# Fitting an antibody Fv to an aryl carrier protein

A phenylalanine on one of the target's helices lies where the antibody's heavy and light chains meet, with hydrophobic side chains to one side and an acidic patch to the other. The target is the bifunctional isochorismate lyase/aryl carrier protein from Actinomycetes, possibly a single domain of it.

Target sequence: MTTAALREQVGELLGRPVTDEEDLLAAGLDSIRLMVLAERWESEGADVSFVTLLENPTVAAWARLVGN

Starting Fv: VH: EVQLLESGGGLVQPGGSLRLSCAASGFTFRNRRMSWVRQAPGKGLEWVSAISGSRGSTYYADSVKGRFTISRDNSKNTLYLQMNSLRAEDTAVYYCAKLKFLPAYWGQGTLVTVSS VL: DIQMTQSPSSLSASVGDRVTITCRASQSIFDLLNWYQQKPGKAPKLLIYAASNLESGVPSRFSGSGSGTDFTLTISSLQPEDFATYYCQQNNGGYPVTFGQGTKVEIK

Folding the sequences together gives this model.
């Protein structure tokens, strides 16, 4: 999964475009929306910890973790 | 309707082996994280093992490392637990479960009794 | 590893009582906590996910609260069918997955 695809997925859930460095928790991404994303990422073969995602909650950081 | 159906439990002597199976239906099984959780009679829930992705990493509780092997066959929607070198303290009901992310699902369990 | 500690380990209460069960994580798990109900001879049933979200089909007398390390399950008016053991479980995506030791609720 590319950074651009991840940016689009997050923007869809938040209802607006997001930047790659924006703090997604401050932007309103909650754990339920994150679980929706993680279900999609898991079905595409990604395998990440929520705690790891929430420690650095940005598109840039997440792209490095789910981009395989 | 989601179903997780465990099988393969039974009575086995210490040092013996058993292979548990979990047939999954009613949800997309492939690439989902799956776990085995056990419950000894009268005791609480203990996570045993998990497997992630279609050929993802495997994880084990310290109490079973080196003795148990989790695996899956995504073409058959089936999760497995190979249990070797069984001990009396492995006696429990073994549940197949999807615990990570939503939704959470549990099977009804299969009893493993390790006794001489 | 993340330890989950429930309190109390057991309680007795009357129908209609407000029941509170607590769960403490040894380190922050944000709101990544599930609550399960288990009746004798049955598999656990999900009640609450992400600390405070009621699973579909679960009666509204059940509620959850907390974030970080301290979490609470509340039954606002205990019913006879609520006689069960309750478990918290951290749902953080990491391993090992850990459960609280359980709270047995008995009806007086």
């Amino acid at each position: 999964m590319t950074t651009a695809a991840l940016r689009e997925q997050v923007g869809e859930l938040l209802g607006r475009p997001v930047t790659d460095e924006e703090d997604l928790l401050a932007a309103g991404l909650d754990s339920i929306r994150l679980m929706v994303l993680a279900e999609r990422w898991e079905s595409e073969g990604a395998d990440v910890s929520f705690v790891t995602l929430l420690e650095n909650p940005t598109v840039a950081a997440w792209a490095r973790l789910v981009g395989n | 309707e989601v179903q997780l159906l465990e099988s393969g439990g039974g009575l086995v002597q210490p040092g013996g082996s058993l292979r548990l199976s979990c047939a999954a239906s009613g949800f997309t099984f492939r690439n989902r994280r799956m776990s085995w959780v056990r419950q000894a009679p009268g005791k609480g829930l203990e996570w045993v093992s998990a497997i992630s992705g279609s050929r993802g990493s495997t994880y084990y509780a310290d109490s079973v490392k080196g003795r148990f092997t989790i695996s899956r066959d995504n073409s058959k929607n089936t999760l497995y637990l190979q249990m070797n070198s069984l001990r009396a303290e492995d006696t429990a009901v073994y549940y197949c479960a999807k615990l990570k992310f939503l939704p959470a699902y549990w099977g009804q369990g299969t009893l493993v009794t390790v006794s001489s | 590893d993340i330890q989950m500690t429930q309190s109390p380990s057991s309680l007795s209460a009357s129908v209609g009582d407000r029941v509170t069960i607590t769960c403490r994580a040894s380190q922050s798990i944000f709101d990544l906590l599930n609550w399960y109900q288990q009746k004798p001879g049955k598999a656990p049933k999900l009640l609450i996910y992400a600390a405070s979200n009621l699973e579909s089909g679960v009666p509204s007398r059940f509620s959850g609260s907390g974030s970080g390390t301290d979490f609470t399950l509340t039954i606002s008016s205990l019913q006879p069918e609520d006689f069960a053991t309750y478990y918290c479980q951290q749902n953080n995506g990491g391993y090992p997955v850990t459960f609280g030791q359980g709270t047995k609720v008995e009806i007086k």

All structures and binding effects described here are computed, and none is measured at the bench. Numbering is sequential along each chain. Antibody residues are marked heavy or light, and each variant builds on the best design so far.

## Heavy F101M and light F30L

This pair of swaps is predicted to impair binding and is dropped. In the starting design, heavy Phe101 in CDR-H3 rests against target Ala38, Glu39, Glu42 and Phe50, while light Phe30 in CDR-L1 covers target Val51 and Leu54. The variant has no reliable pose, perhaps because aliphatic side chains replace the broad rings poorly.

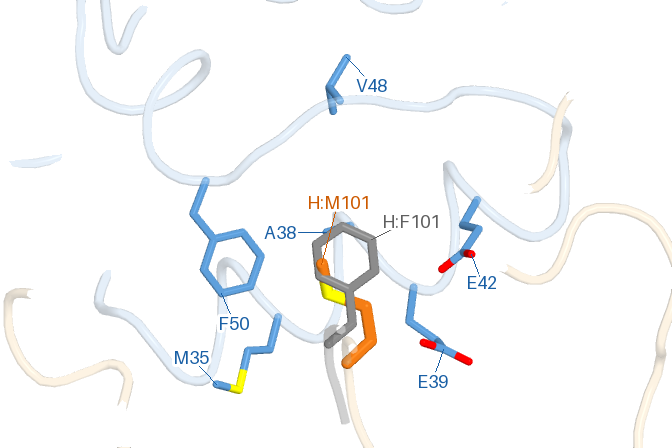
Heavy F101M, with the old side chain gray, the new one orange and target residues, including Glu39 and Phe50, blue. Dashes in these pictures mark polar contacts in a single prediction; the description keeps to bonds found in a majority of the models.

## Heavy N31T, R32G and L102N

The calculation disfavors these swaps, so the starting design stays. In CDR-H1, heavy Asn31 normally touches target Ser43 and heavy Arg32 pairs with target Glu39. Heavy Leu102 in CDR-H3 meets target Met35. The new pose is uncertain, but losing a salt bridge and a hydrophobic contact could explain the result.

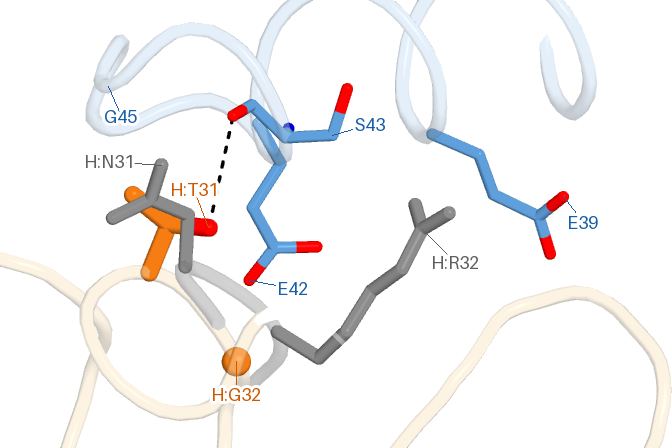
Heavy N31T and R32G beside target Glu39, Glu42 and Ser43.

## Heavy R33Y and K100Q, light N92I

The modelled interface improves, and all three swaps are kept. Heavy Tyr33 trades the arginine's salt bridges with target Glu42 and Asp47 for packing and a hydrogen bond at Asp47. Heavy Lys100 only grazes the target, whereas glutamine hydrogen-bonds to target Glu42 and the Val48 backbone. In CDR-L3, light Ile92 reaches target Leu54, and its backbone bond moves from target Phe50 to Val51.

Heavy Arg32 also gains a salt bridge to target Glu42, while heavy Lys98 loses its own to Glu39. Well-placed neutral groups may thus compensate for lost charges.

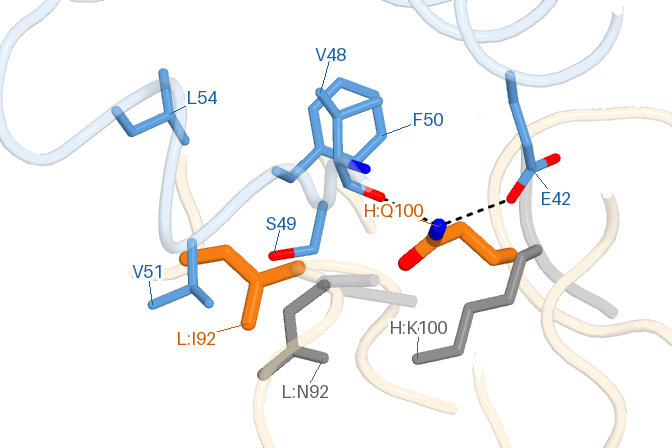
Light N92I and heavy K100Q with target Glu42, Val48, Val51 and Leu54.

## Heavy S52V and light I92F

Predicted binding is about the same, and neither swap is adopted. Heavy position 52 in CDR-H2 only brushes target Asp47 either way. Light Phe92 spreads over target Phe50, Val51 and Leu54, but heavy Asn31 loses hold of target Ser43, which may cancel the gain.

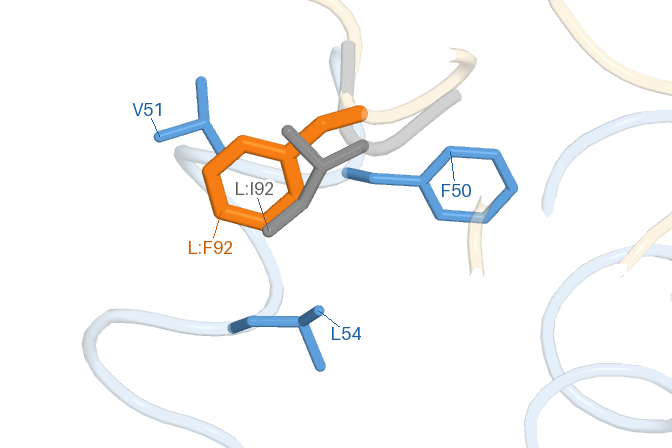
Light I92F with target Phe50, Val51 and Leu54.

## Heavy S54R and light F30Y

These swaps are expected to enhance affinity and are carried forward. Heavy Arg54 in CDR-H2 retains the serine's hydrogen bond to the target Gly45 backbone, and light Tyr30 still lies on target Leu54. The unchanged contacts leave the gain unexplained, although added positive charge may suit the acidic surface.

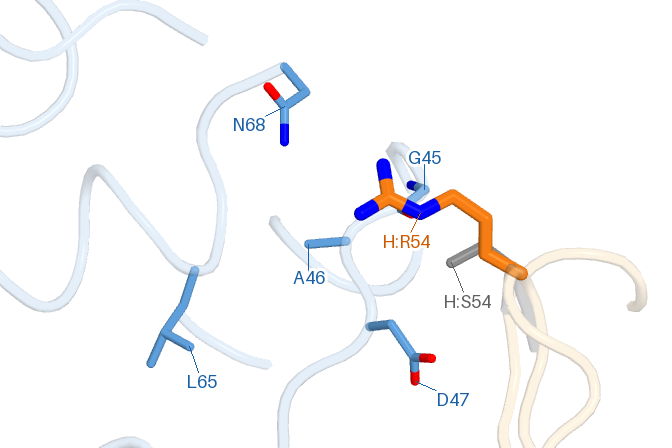
Heavy S54R near target Gly45, Asp47 and Asn68.

## Heavy K98E, light Y30S and Y49S

This variant is predicted to bind far worse and is discarded. It cannot be placed reliably on the target. The serines remove rings that cover target Leu54 (light Tyr30) and Ile32 (light Tyr49, in the framework). Heavy Lys98 in CDR-H3 has no stable contact beforehand, but a glutamate there may repel target Glu39.

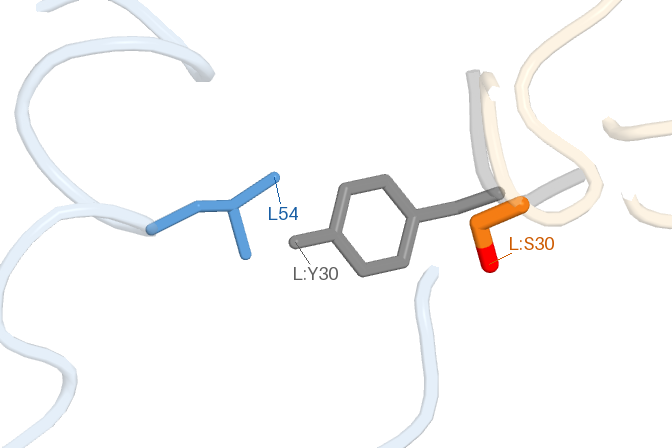
Light Y30S beside target Leu54, superimposed on the earlier design's pose.

## Heavy Q100H, light N91G and I92N

The modelled interface deteriorates sharply, so nothing is kept. Heavy His100 still bonds to the target Val48 backbone but no longer to Glu42, and heavy Tyr33 loses its bond to target Asp47. Light Asn92 preserves the backbone bond with target Val51 without the packing, while light position 91 remains marginal. Both polar and hydrophobic losses may contribute.

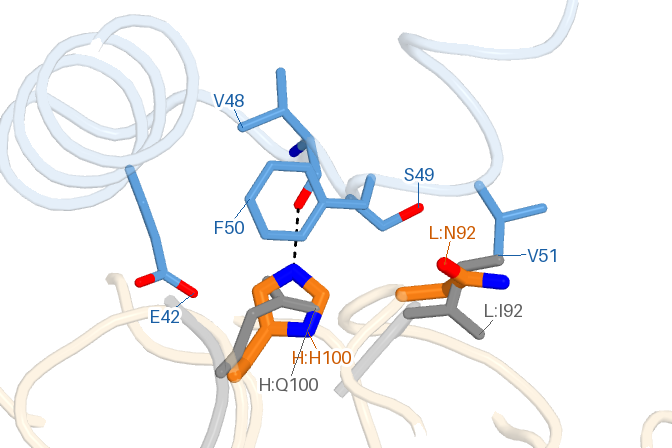
Heavy Q100H and light I92N with target Glu42, Val48 and Val51.

## Heavy N31D and L102I

These swaps are expected to reduce affinity greatly and are dropped. Heavy Asn31 hydrogen-bonds to the target Ser43 backbone, whereas aspartate, lacking the donor group, hardly makes contact. Heavy Arg32, Tyr33 and Gln100 lose hydrogen bonds too. Since heavy Ile102 still meets target Met35, the likelier cause is the new negative charge near target Glu42.

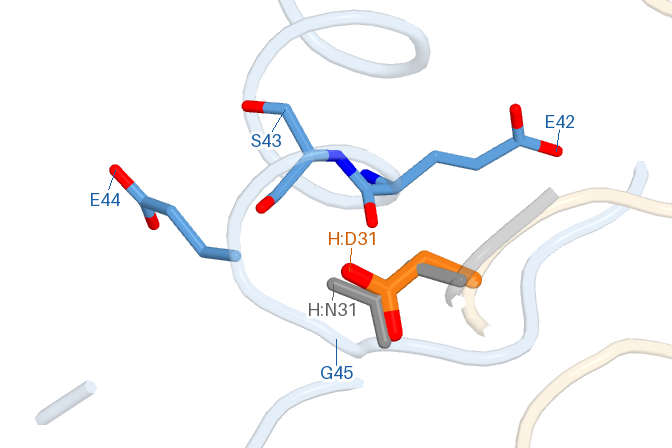
Heavy N31D beside target Glu42, Ser43, Glu44 and Gly45.

## Heavy S52I and R54G, light Y49K

The calculation finds little difference, and the best design so far stands. Heavy Gly54 gives up the bond to target Gly45, heavy Ile52 finds no lasting partner, and heavy Tyr33 and Arg55 release target Asp47. Light Lys49 only skims target Ile32, which the tyrosine covers. The contacts do not explain why these losses are tolerated.

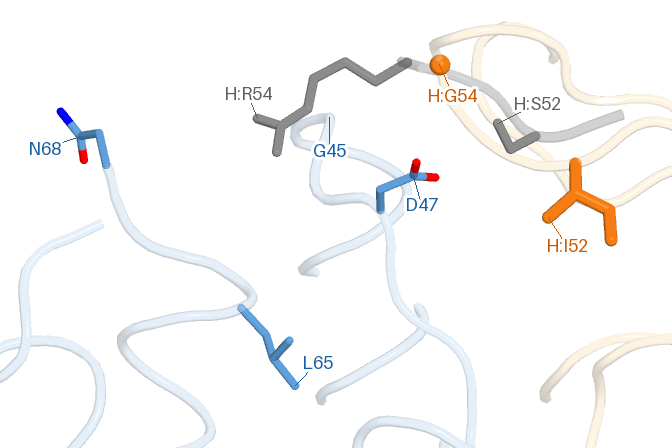
Heavy R54G and S52I near target Gly45 and Asp47.

## Heavy Y33D and F101L, light D31T

This set is strongly disfavored by the calculation and is left behind. With no dependable pose, only the old contacts offer clues. Heavy Asp33 puts an acid where tyrosine bonds to target Asp47, and heavy Leu101 removes the ring between target Glu39 and Phe50. Light Thr31 in CDR-L1 may forfeit the aspartate's hydrogen bond to target Ser31.

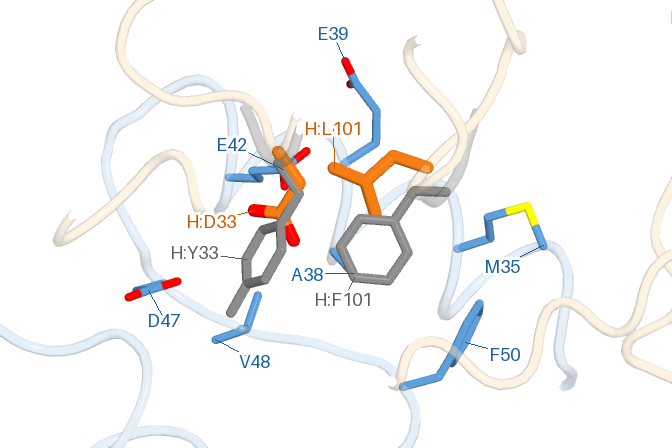
Heavy F101L and Y33D, superimposed on the earlier design's pose, with target Glu42, Asp47 and Phe50.

## Heavy A104I, light N91Q and G94D

Together these swaps are predicted to improve binding, and they are retained. Light Asp94 in CDR-L3 settles against target Val51, which glycine scarcely reaches. Light Gln91 stays at the fringe of target Met35 and Phe50, and heavy position 104 in CDR-H3 has no consistent contact before or after. The added packing is a plausible contributor, though it is not tested alone.

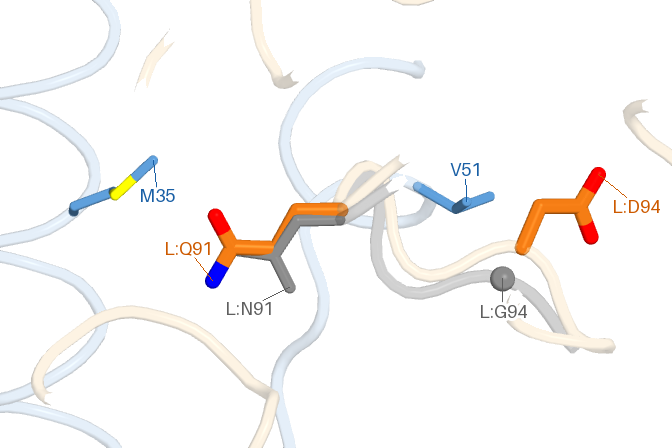
Light G94D and N91Q with target Met35 and Val51.

## Heavy R32F, F101S and L102K

Predicted binding falls steeply, and the variant is set aside. The swaps remove the salt bridges from heavy Arg32 to target Glu39 and Glu42, take away the central heavy Phe101 ring, and put a charge where leucine meets target Met35. Any of these could explain why no trustworthy pose emerges.

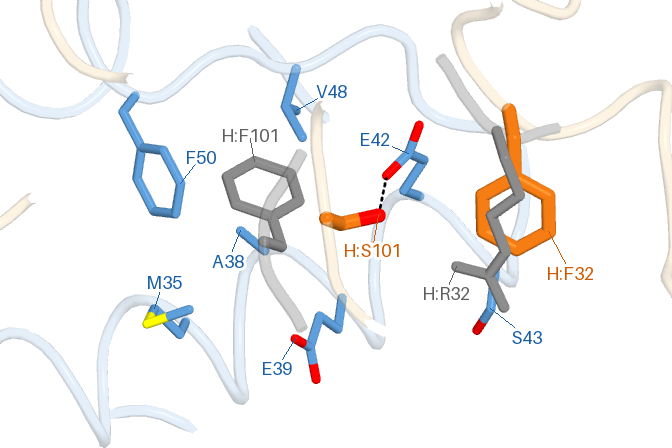
Heavy F101S and R32F with target Glu39, Glu42 and Phe50.

## Heavy F101L, light Y49D and N53T

A large loss of affinity is expected, so none of these is kept. Light Tyr49 and light Asn53 in CDR-L2 both lean on target Ile32 beforehand. Changing them along with heavy Phe101 may disturb separate patches at once, although the new pose is too uncertain to tell.

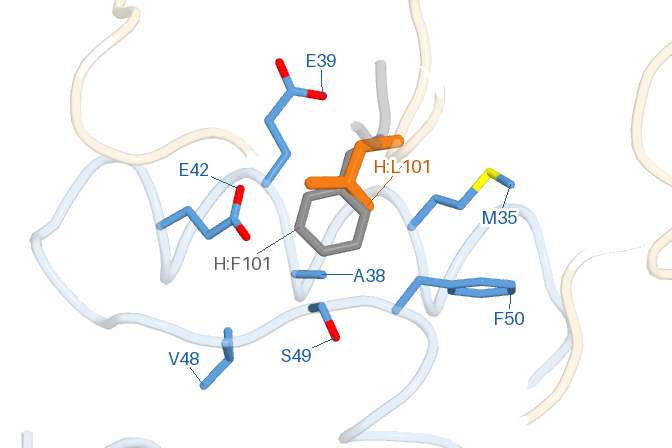
Heavy F101L among target Ala38, Glu39, Glu42 and Phe50.

## Heavy Y33F and L102A, light Y30R

Modelled binding holds roughly level, and the swaps are not taken up. Heavy Phe33 keeps the backbone bond to target Glu42 but has no hydroxyl for Asp47. Heavy Ala102 loses target Met35, and light Arg30 only grazes target Leu25 and Leu54. A new salt bridge from heavy Arg55 to target Asp47 may compensate.

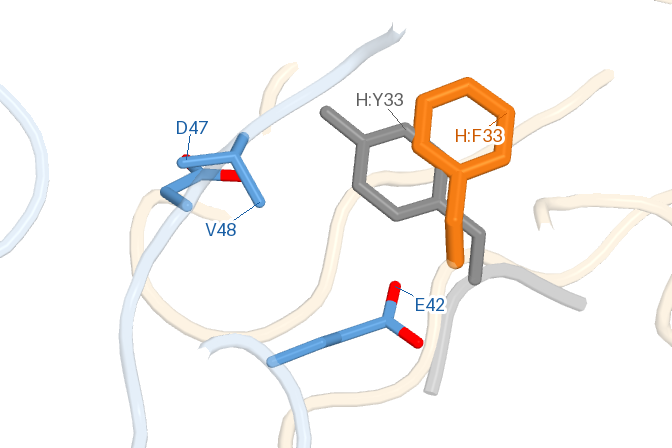
Heavy Y33F with target Glu42, Asp47 and Val48.

## Heavy F29L, light Y95P and P96S

The calculation favors this variant, which becomes the best design so far. None of these CDR-H1 and CDR-L3 positions steadily touches the target, before or after, so the effect may come through loop shape. Heavy Arg55 and Lys98 gain salt bridges to target Asp47 and Glu39 respectively, and heavy Phe101 reaches target Met35. Heavy Arg32, however, loses its bridge to target Glu42.

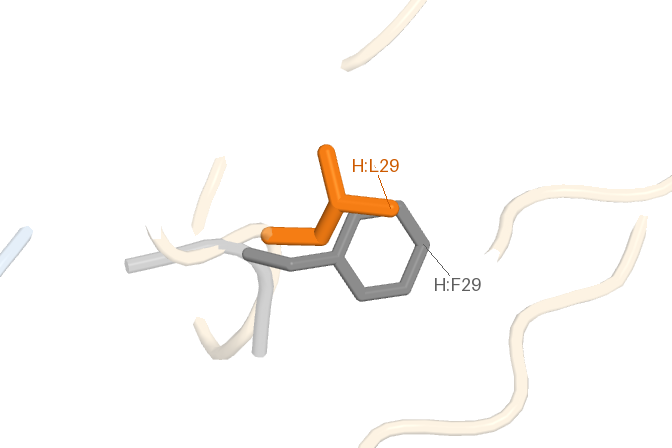
Heavy F29L, with no target residue near enough to show.

## Heavy Y33F and F101Y, light A50P

This combination is predicted to bind worse and is dropped. Heavy Tyr101 adds a hydrogen bond to the target Val48 backbone but loses packing, including that on target Met35 and Leu53. Heavy Gln100 also loses its bond to target Glu42. Light Pro50 in CDR-L2 adds target Met35 to its Ile32 contact, and heavy Phe33 keeps its backbone bond. Because heavy Y33F is tolerated in an earlier variant, the new hydroxyl or the proline seems the likelier cause.

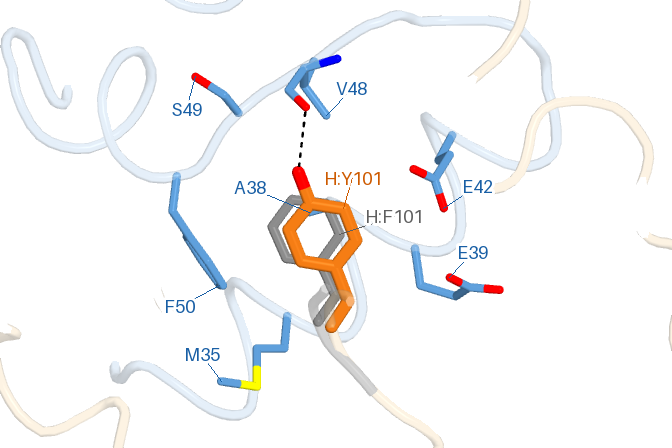
Heavy F101Y among target Met35, Glu42, Val48 and Phe50.

## Light Q91G and D94G

The modelled interface deteriorates, so both side chains stay. Light Gln91 by now rests on target Phe50, and light Asp94 on target Val51. The glycines surrender that packing and may also loosen CDR-L3.

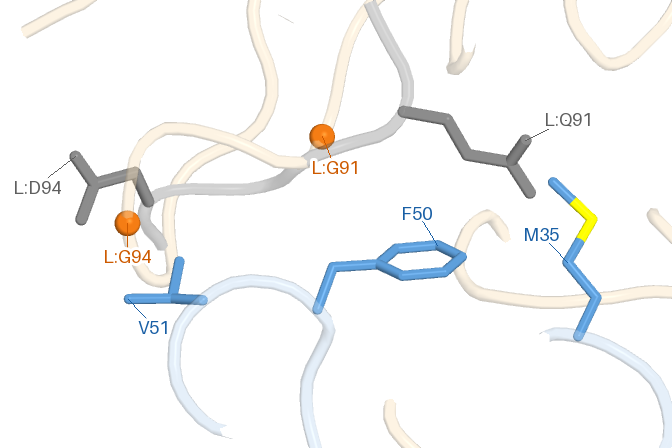
Light D94G and Q91G with target Met35, Phe50 and Val51.

## Heavy N31Y, Y33H and L102Y

Expected affinity is essentially unchanged, and the swaps are not kept. Heavy Tyr31 lies against target Glu44 and Gly45, perhaps offsetting the lost bond to target Ser43. Heavy His33 preserves the backbone bond to target Glu42, and heavy Tyr102 still covers target Met35.

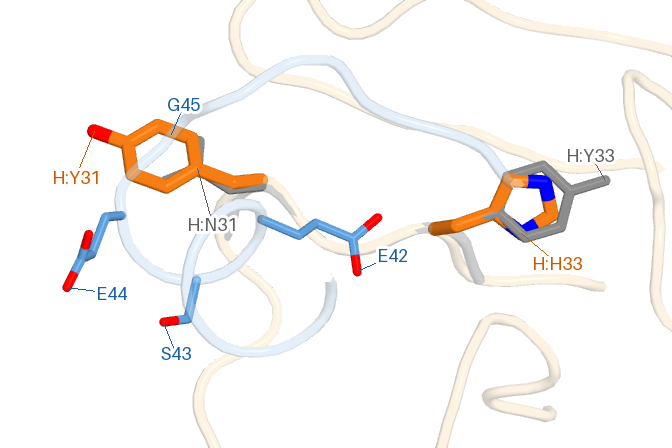
Heavy N31Y and Y33H beside target Glu42, Ser43, Glu44 and Gly45.

## The resulting design

The overall best design carries heavy F29L, R33Y, S54R, K100Q and A104I with light F30Y, N91Q, N92I, G94D, Y95P and P96S. It is predicted to bind far better than the start, and its interface is modelled with confidence.

Final Fv: VH: EVQLLESGGGLVQPGGSLRLSCAASGFTLRNRYMSWVRQAPGKGLEWVSAISGRRGSTYYADSVKGRFTISRDNSKNTLYLQMNSLRAEDTAVYYCAKLQFLPIYWGQGTLVTVSS VL: DIQMTQSPSSLSASVGDRVTITCRASQSIYDLLNWYQQKPGKAPKLLIYAASNLESGVPSRFSGSGSGTDFTLTISSLQPEDFATYYCQQQIGDPSVTFGQGTKVEIK

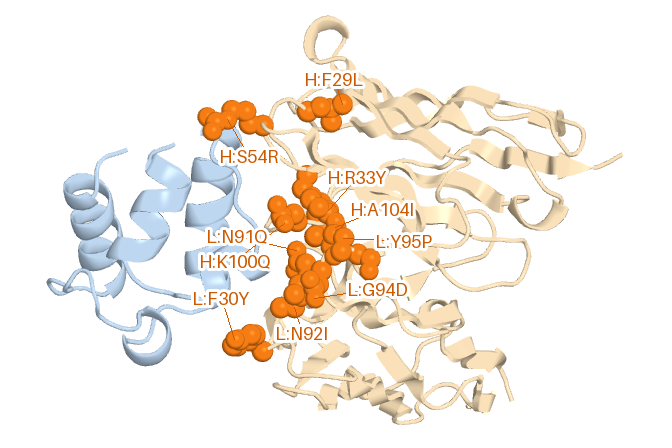
The final complex, with the target pale blue, the binder pale orange and side chains that differ from the start as orange spheres.

## What this target wants from a binder

Because the swaps come in groups, preferences at single positions are inferred. At the center, the predictions favor heavy Phe101, seated among target Met35, Ala38, Phe50 and Leu53. Every variant replacing it fares worse, even with tyrosine.

Along target Glu39, Glu42 and Asp47, they favor positive charges and hydrogen-bond donors: heavy Arg32, Arg55, Lys98 and Gln100. Heavy position 33 suits tyrosine and tolerates phenylalanine or histidine. On the hydrophobic side, they favor side chains long enough to pack, even polar ones. Light Leu32 and Gln91 meet target Phe50, light Asp94 meets target Val51, light Tyr30 meets target Leu54, and light Tyr49 meets target Ile32.

The predictions disfavor variants with acids at heavy 31, 33 or 98, without heavy Arg32, or with glycine at light 91. They leave some freedom at heavy 52 and 54, and suggest that loop residues outside the contact surface are also worth varying.